Biochemist: The target is a putative endonuclease, with this sequence: MPSDERPWFLYLIECRDGSYYAGITNDLDARYRAHVDGKGARYTRSHPPLRLLGSKSYPDRAAASRAEWEIKQLPKAKKPGFLTP

The starting nanobody, numbered sequentially along its chain, is: EVQLVESGGRLVRTGGSLRLSCAASGDTSSIAVLGWFRQAPGKEREVVAEIWRSSSVTVHADFVKGRFTISRDNAKNTVYLQMNSLKPEDTAVYYCAALAITRGGLTKRHWGQGTQVTVSS

The predicted pose of the binder on its target:
Amino acid sequence: MPSDERPWFLYLIECRDGSYYAGITNDLDARYRAHVDGKGARYTRSHPPLRLLGSKSYPDRAAASRAEWEIKQLPKAKKPGFLTP
Amino acid sequence: EVQLVESGGRLVRTGGSLRLSCAASGDTSSIAVLGWFRQAPGKEREVVAEIWRSSSVTVHADFVKGRFTISRDNAKNTVYLQMNSLKPEDTAVYYCAALAITRGGLTKRHWGQGTQVTVSS
């Protein structure tokens, strides 16, 4: 069973209006639920989520945060490719 | 590997109802999200609804407008799409889809073969 050493995920959400939202978490399922319930981020309250486009795991929060910064610098059309091999 | 088999697509009249089923097999423990997409002739494939395995959170596309409901039977690894108040514009091939998280934390999407839904006026 997982214990106290969860990986961190960078994730990308497509919102109902077609925009994308990127974030990080150590519990992808719980974080996505928070976004759907309007408790995840100011952006996703105004731009409700439609689906998860993808995710990628990292060994710790610092690595995920660096990846989050990187994906946010990309043009929208290139963001999904960041999360695929 | 994950395999998805859809069933239930058929011809129905406008205003009718239909339930689609999708059975998942193989490495189902890696599946994080199950869902339904559709593709009408000459159009791009679009998401209809998705349901998350652990939380059972559901999200439906805006064009559904409360007419379709996604659900799942965890014991059978099966996802359903209940379709009510069908309209001719709902005519499409409906695809079951699974988003799996692989080892290494990357996501991979798997598709079924599709089931045809045709709504006559």

Structural biologist: Every structure and outcome here is computed, so the verdicts reflect predicted interface scores and not measured affinities.

Biochemist: How does V57→D, in the binder's CDR2, compare with the start?

Structural biologist: It is inferior by the score. Valine rests against the target's helical residues R33 and V36, whereas the aspartate design has no reliable pose. A carboxylate could in principle pair with R33, but it probably makes a poor neighbour for the nonpolar V36. The start remains the incumbent, the design to beat.

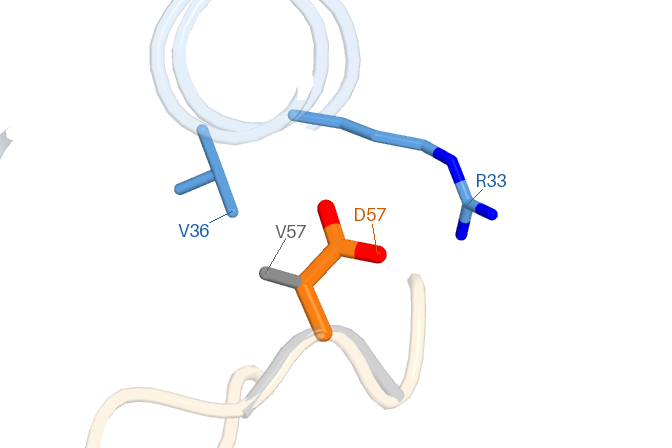
V57→D laid onto the earlier pose, with the old side chain gray, the new one orange, and target R33 and V36 blue. In every panel, a dashed line is a polar contact in that particular model; only those that persist from model to model count as bonds in the text.

Biochemist: What about T107→L in CDR3?

Structural biologist: That design is inferior to the incumbent. Threonine lies against G54 and S55 on a target strand and hydrogen-bonds to the backbone of that serine. Leucine has no hydroxyl to offer the strand, which may be the problem, though its placement is too uncertain to describe new contacts.

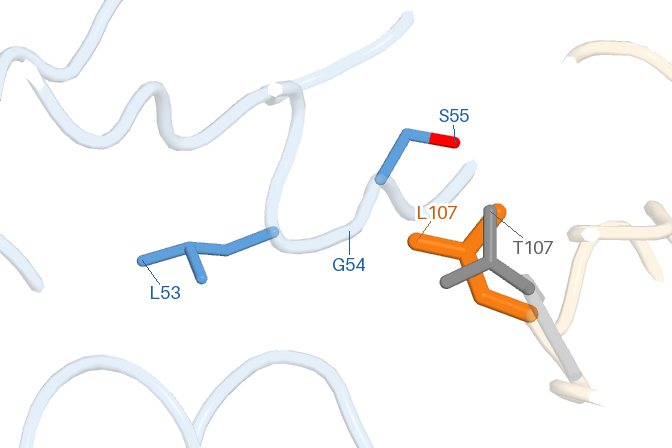
T107→L laid onto the earlier pose, beside target L53, G54 and S55.

Biochemist: And T107→W at the same position?

Structural biologist: It is also inferior by the score, and again no dependable pose emerges. Since both larger replacements lose, I infer that the spot beside target G54 and S55 suits a small polar side chain that can approach the backbone closely.

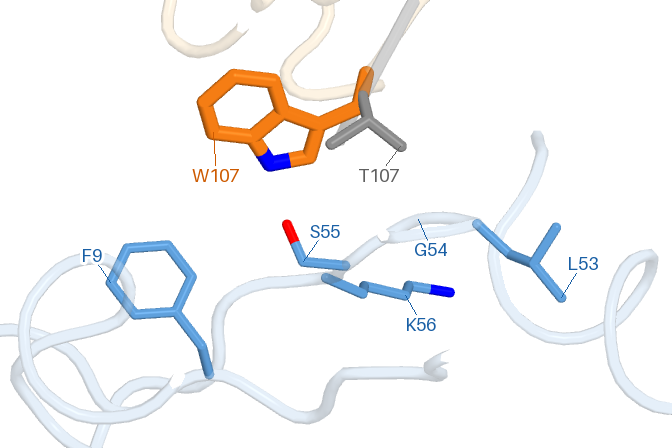
T107→W laid onto the earlier pose, with target F9, L53, G54, S55 and K56.

Biochemist: What does W52→F do in CDR2?

Structural biologist: It gives an inferior design. The tryptophan spans target L28, D29 and Y32 on the helix and L52 on a strand. With phenylalanine, the complex cannot be placed with confidence. The smaller ring is still aromatic, but may be unable to cover both parts of that surface.

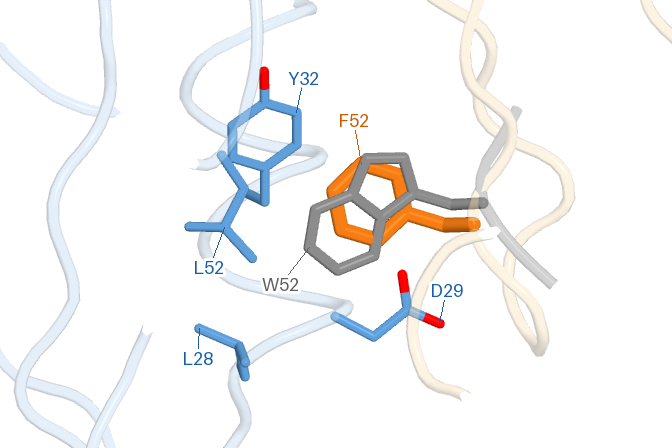
W52→F with target L28, D29, Y32 and L52.

Biochemist: How does S54→R, in the same loop, fare?

Structural biologist: It is far superior by the score and becomes the incumbent. Serine only grazes target D29. Arginine forms a salt bridge with target D27 and lies against D29, while its backbone hydrogen-bonds to D29 too. A long, positively charged side chain complements this acidic patch, which plausibly explains the gain.

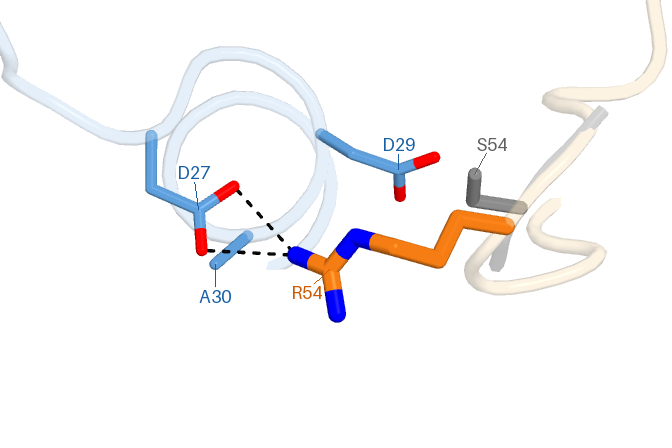
S54→R with target D27, D29 and A30.

Biochemist: With R54 carried forward, what happens with G105→S in CDR3?

Structural biologist: The score is about level, so the incumbent keeps glycine. That glycine has only glancing contact with target F9, S55, K56 and S57, and serine just brushes K56 and S57. The added hydroxyl appears to find no useful partner.

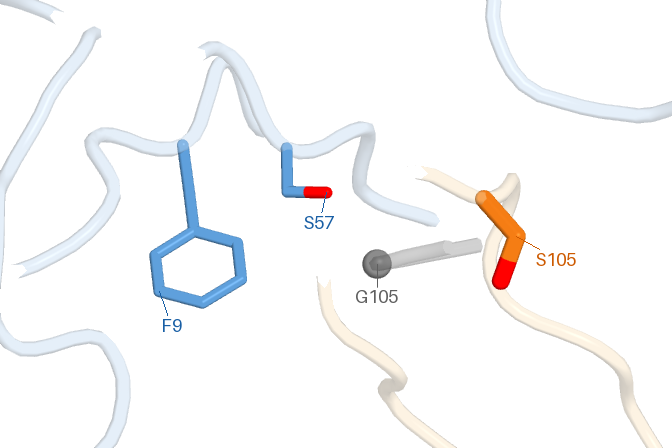
G105→S near target F9 and S57.

Biochemist: And G105→Y?

Structural biologist: This one is far inferior. For all its size, tyrosine retains only a faint contact with target S57. Such light contacts don't explain so large a drop. Given that serine is tolerated, perhaps the loop can accommodate a small side chain here but not a bulky ring.

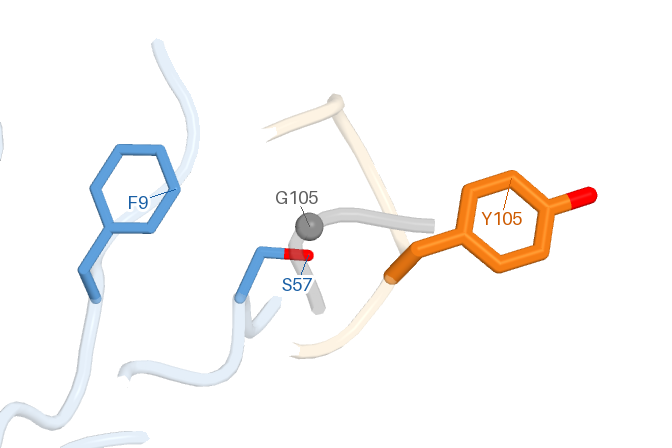
G105→Y near target F9 and S57.

Biochemist: What comes of A32→I in CDR1?

Structural biologist: It is superior by the score and is carried forward. Alanine has no consistent target contact, while isoleucine just reaches the hydrophobic L28 and L52 of the target. CDR3 changes as well: binder G105 gains a backbone-to-backbone hydrogen bond with target S57, binder G104 loses its bond to that residue, and binder T107 stops packing against target G54 and S55. The benefit could come from the added nonpolar contact, the altered loop, or both.

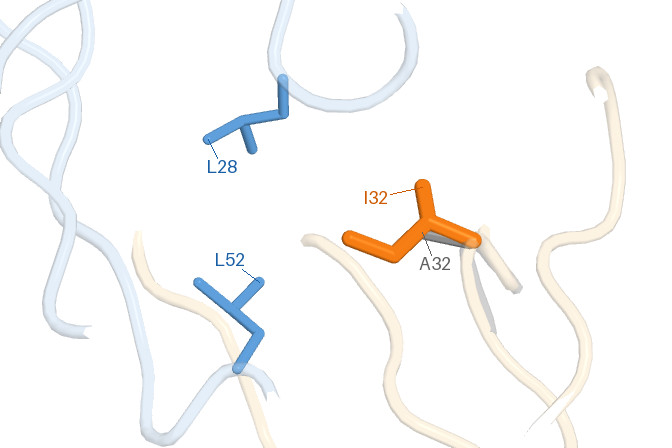
A32→I with target L28 and L52.

Biochemist: On that incumbent, how does W52→L do?

Structural biologist: By the score, it is far inferior. Leucine still meets target D29 and Y32 but gives up tryptophan's contacts with L28 and L52. Binder E50 and V59 pick up packing against target R51 and V36, respectively, without rescuing the design. This suggests that covering the two target leucines matters.

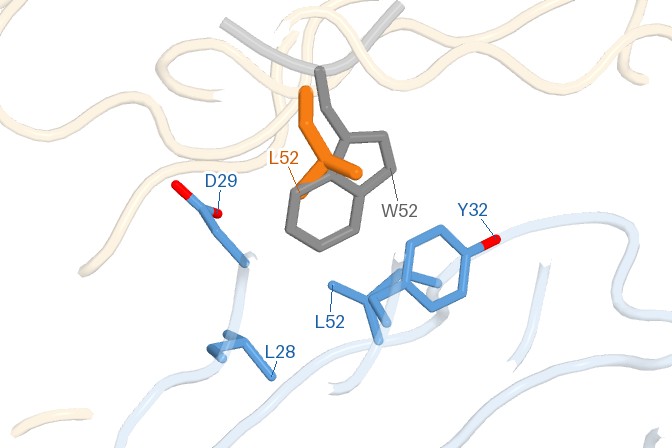
W52→L with target L28, D29, Y32 and L52.

Biochemist: What about R109→S in CDR3?

Structural biologist: The design is inferior, so arginine stays. R109 sits near target R51, a like charge, but also hydrogen-bonds to the backbone of target L52. Serine makes no lasting target contact, although binder E50 now packs against R51 and bonds to target Y32 and the L52 backbone. Arginine's reach to the strand seems to be worth more than relief from the repulsion.

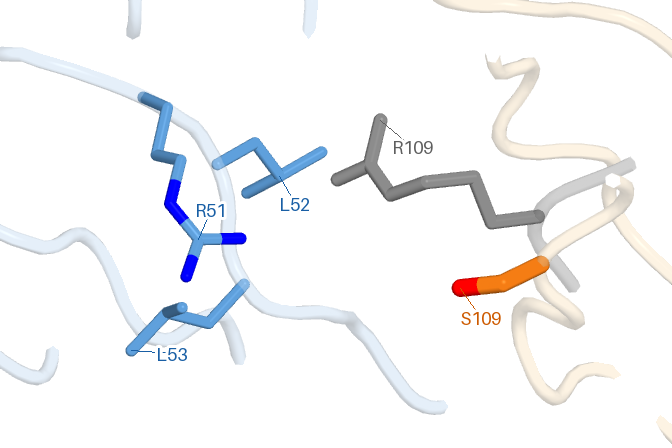
R109→S with target R51, L52 and L53.

Biochemist: How does V57→W compare?

Structural biologist: It is far inferior by the score. Tryptophan keeps valine's contacts with target R33 and V36 and adds Y32. Elsewhere, however, the backbones of binder S55 and H60 lose their hydrogen bonds to target D29 and R16, respectively, and binder V59 comes off target L50. The large ring probably makes room for itself at its neighbours' expense.

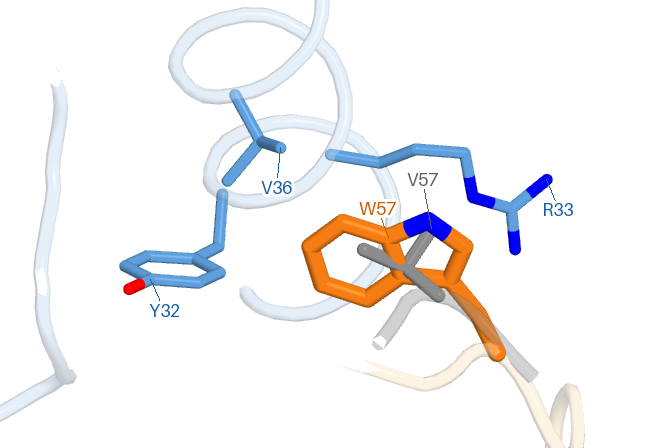
V57→W with target Y32, R33 and V36.

Biochemist: And S55→G, in the binder's CDR2?

Structural biologist: That is far inferior to the incumbent. Serine hydrogen-bonds to target D29 through both its backbone and its side chain. Glycine merely skims target D29 and R33, and new packing of binder V57 against target Y32 does not compensate. Besides removing the hydroxyl, glycine may leave the loop too flexible.

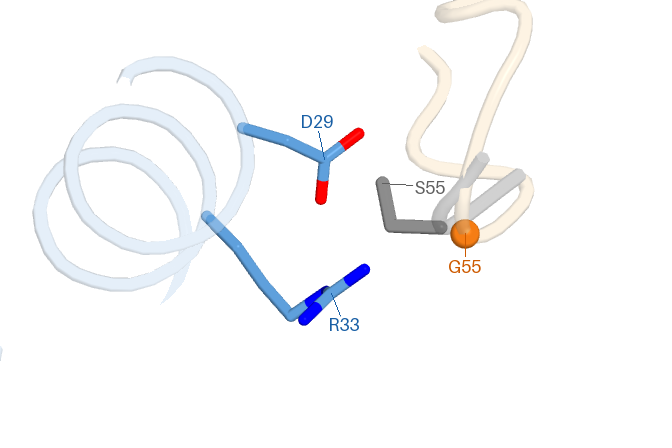
S55→G with target D29 and R33.

Biochemist: What is the result of L106→T in CDR3?

Structural biologist: It is superior by the score, giving a new incumbent. Threonine sits against target K56 and P85 just as leucine does, and the backbone of the binder's neighbouring G105 gains a further hydrogen bond to target S57. With the packing partners unchanged, my inference is that the shorter side chain lets the loop settle better along the strand.

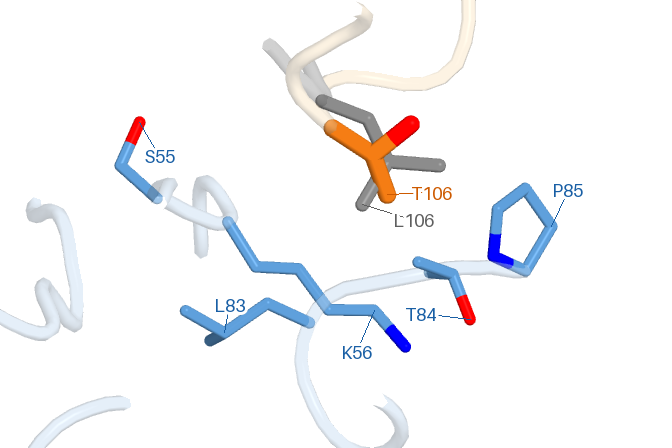
L106→T with target S55, K56, L83, T84 and P85.

Biochemist: With T106 in place, what does W52→L do?

Structural biologist: It is far inferior on this background too. Leucine now contacts target Y32 and R33, losing tryptophan's hold on L28, D29 and L52, while binder E50 again picks up target R51. Both leucine designs lose this position's contact with the same hydrophobic pair, which supports a need for the broad ring.

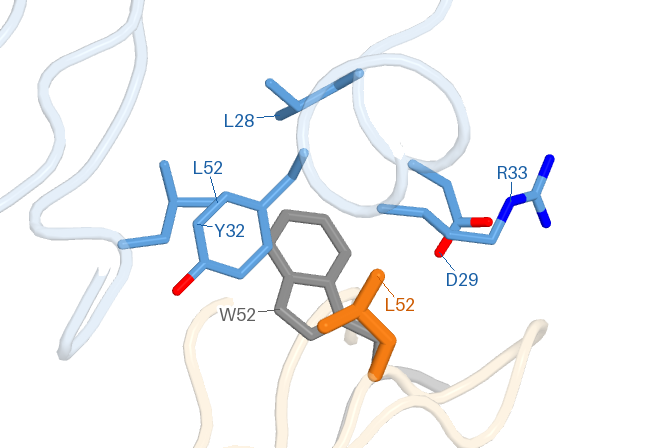
W52→L with target L28, D29, Y32, R33 and L52.

Biochemist: How about S55→T in the binder?

Structural biologist: It is roughly tied with the incumbent, which keeps serine. Threonine packs against target D29 in place of serine's hydrogen bonds, and binder R54 gains a salt bridge to D29. Those hydrogen bonds therefore appear replaceable when other interactions engage the same aspartate.

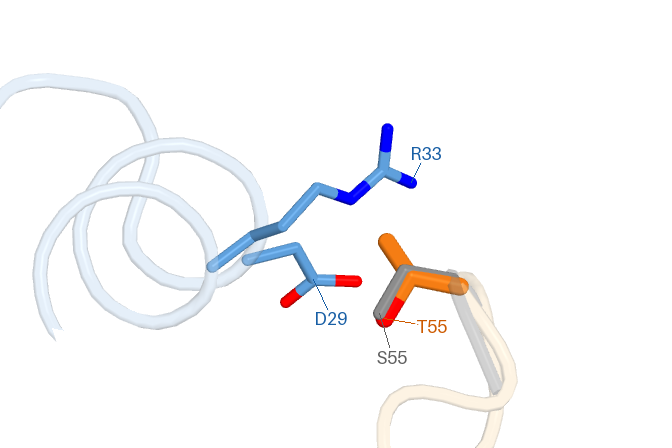
S55→T with target D29 and R33.

Biochemist: And S55→A?

Structural biologist: Alanine is inferior by the score. Like threonine, it trades the hydrogen bonds for packing against target D29, with the same added salt bridge from binder R54. Target Y32 also gains contact with binder V57 and loses it with V59. The contacts don't cleanly explain why alanine trails threonine, but the series suggests that a small hydroxyl-bearing residue suits this site best, a methyl less, and glycine least.

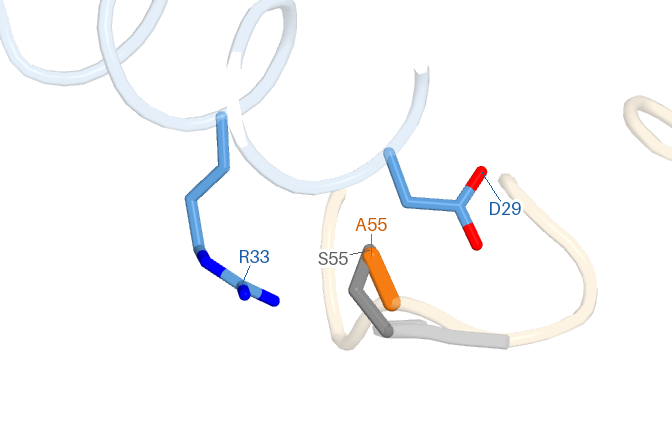
S55→A with target D29 and R33.

Biochemist: What happens with W52→N?

Structural biologist: The design is far inferior. Of tryptophan's target partners, asparagine keeps only Y32, and binder S55 loses its hydrogen bonds to target D29. Binder R54 gains a salt bridge to D29 and binder V59 meets target V36, but that is not enough. A small polar residue presumably cannot cover this largely hydrophobic patch.

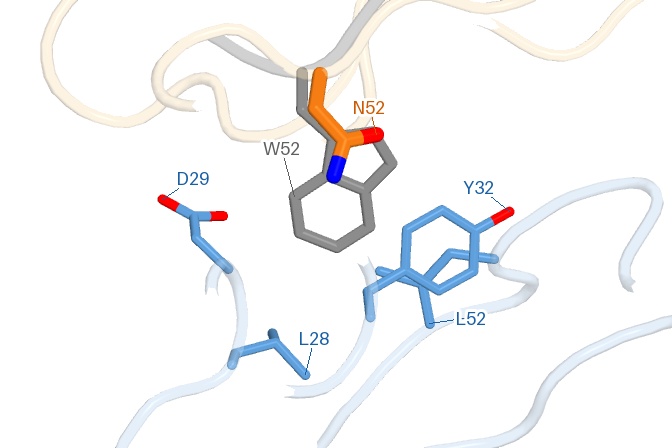
W52→N with target L28, D29, Y32 and L52.

Biochemist: How does V57→D fare on the present incumbent?

Structural biologist: It is far inferior by the score. Valine's packing against target R33 and V36 gives way to a complex with no trustworthy pose, as it does on the starting design. Taken with the tryptophan result, this points to a site that prefers a compact nonpolar residue.

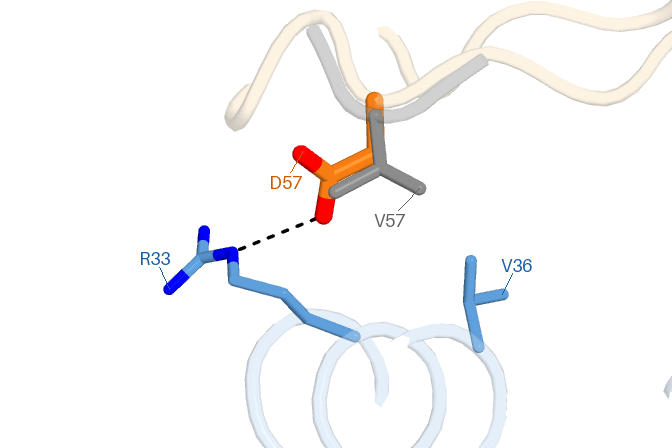
V57→D with target R33 and V36.

Biochemist: Which design is best overall?

Structural biologist: The one carrying A32→I, S54→R and L106→T. It is far superior to the start by the score, and its interface is predicted with confidence. Its sequence is: EVQLVESGGRLVRTGGSLRLSCAASGDTSSIIVLGWFRQAPGKEREVVAEIWRRSSVTVHADFVKGRFTISRDNAKNTVYLQMNSLKPEDTAVYYCAALAITRGGTTKRHWGQGTQVTVSS

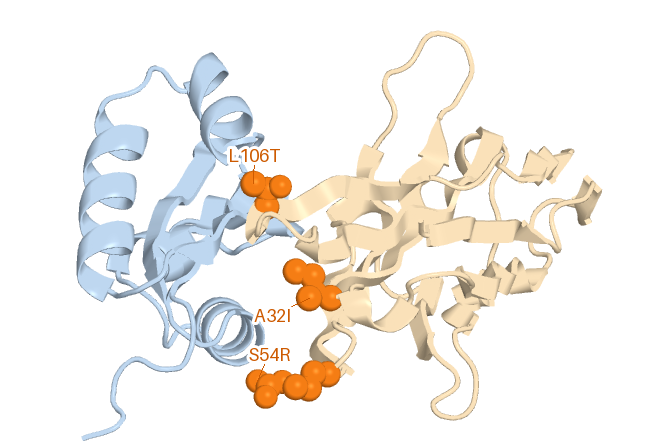
The whole final complex, with the target pale blue, the binder pale orange, and the side chains that differ from the start as orange spheres.

Biochemist: So what does this target want from a binder?

Structural biologist: At the target's helix, the predictions favor a CDR2 that combines hydrophobic cover with polar partners for the acidic residues. That means tryptophan at binder position 52 to span target L28, Y32 and L52, arginine at 54 to reach target D27, and serine or threonine at 55 beside target D29. A compact valine at binder position 57 fits against target R33 and V36, and in CDR1 isoleucine is preferred to alanine at 32.

Along the target strand carrying S55 and S57, they favor small CDR3 residues that allow backbone hydrogen bonding: glycine at binder position 105, with serine tolerated, and threonine at 106 and 107. Binder R109 is preferred to serine despite the like charge nearby. The binder's F37, V47, V59 and L99 add packing, and its H60 and D62 engage target R16, but no mutation tests those positions.

The changes to avoid in the binder are shrinking W52, putting a negative charge or a large ring at 57, adding bulk at 105 or 107, and cutting 55 down to alanine or glycine. In these predictions, a side chain does best when it fits its own patch and lets the surrounding loop stay engaged with the target.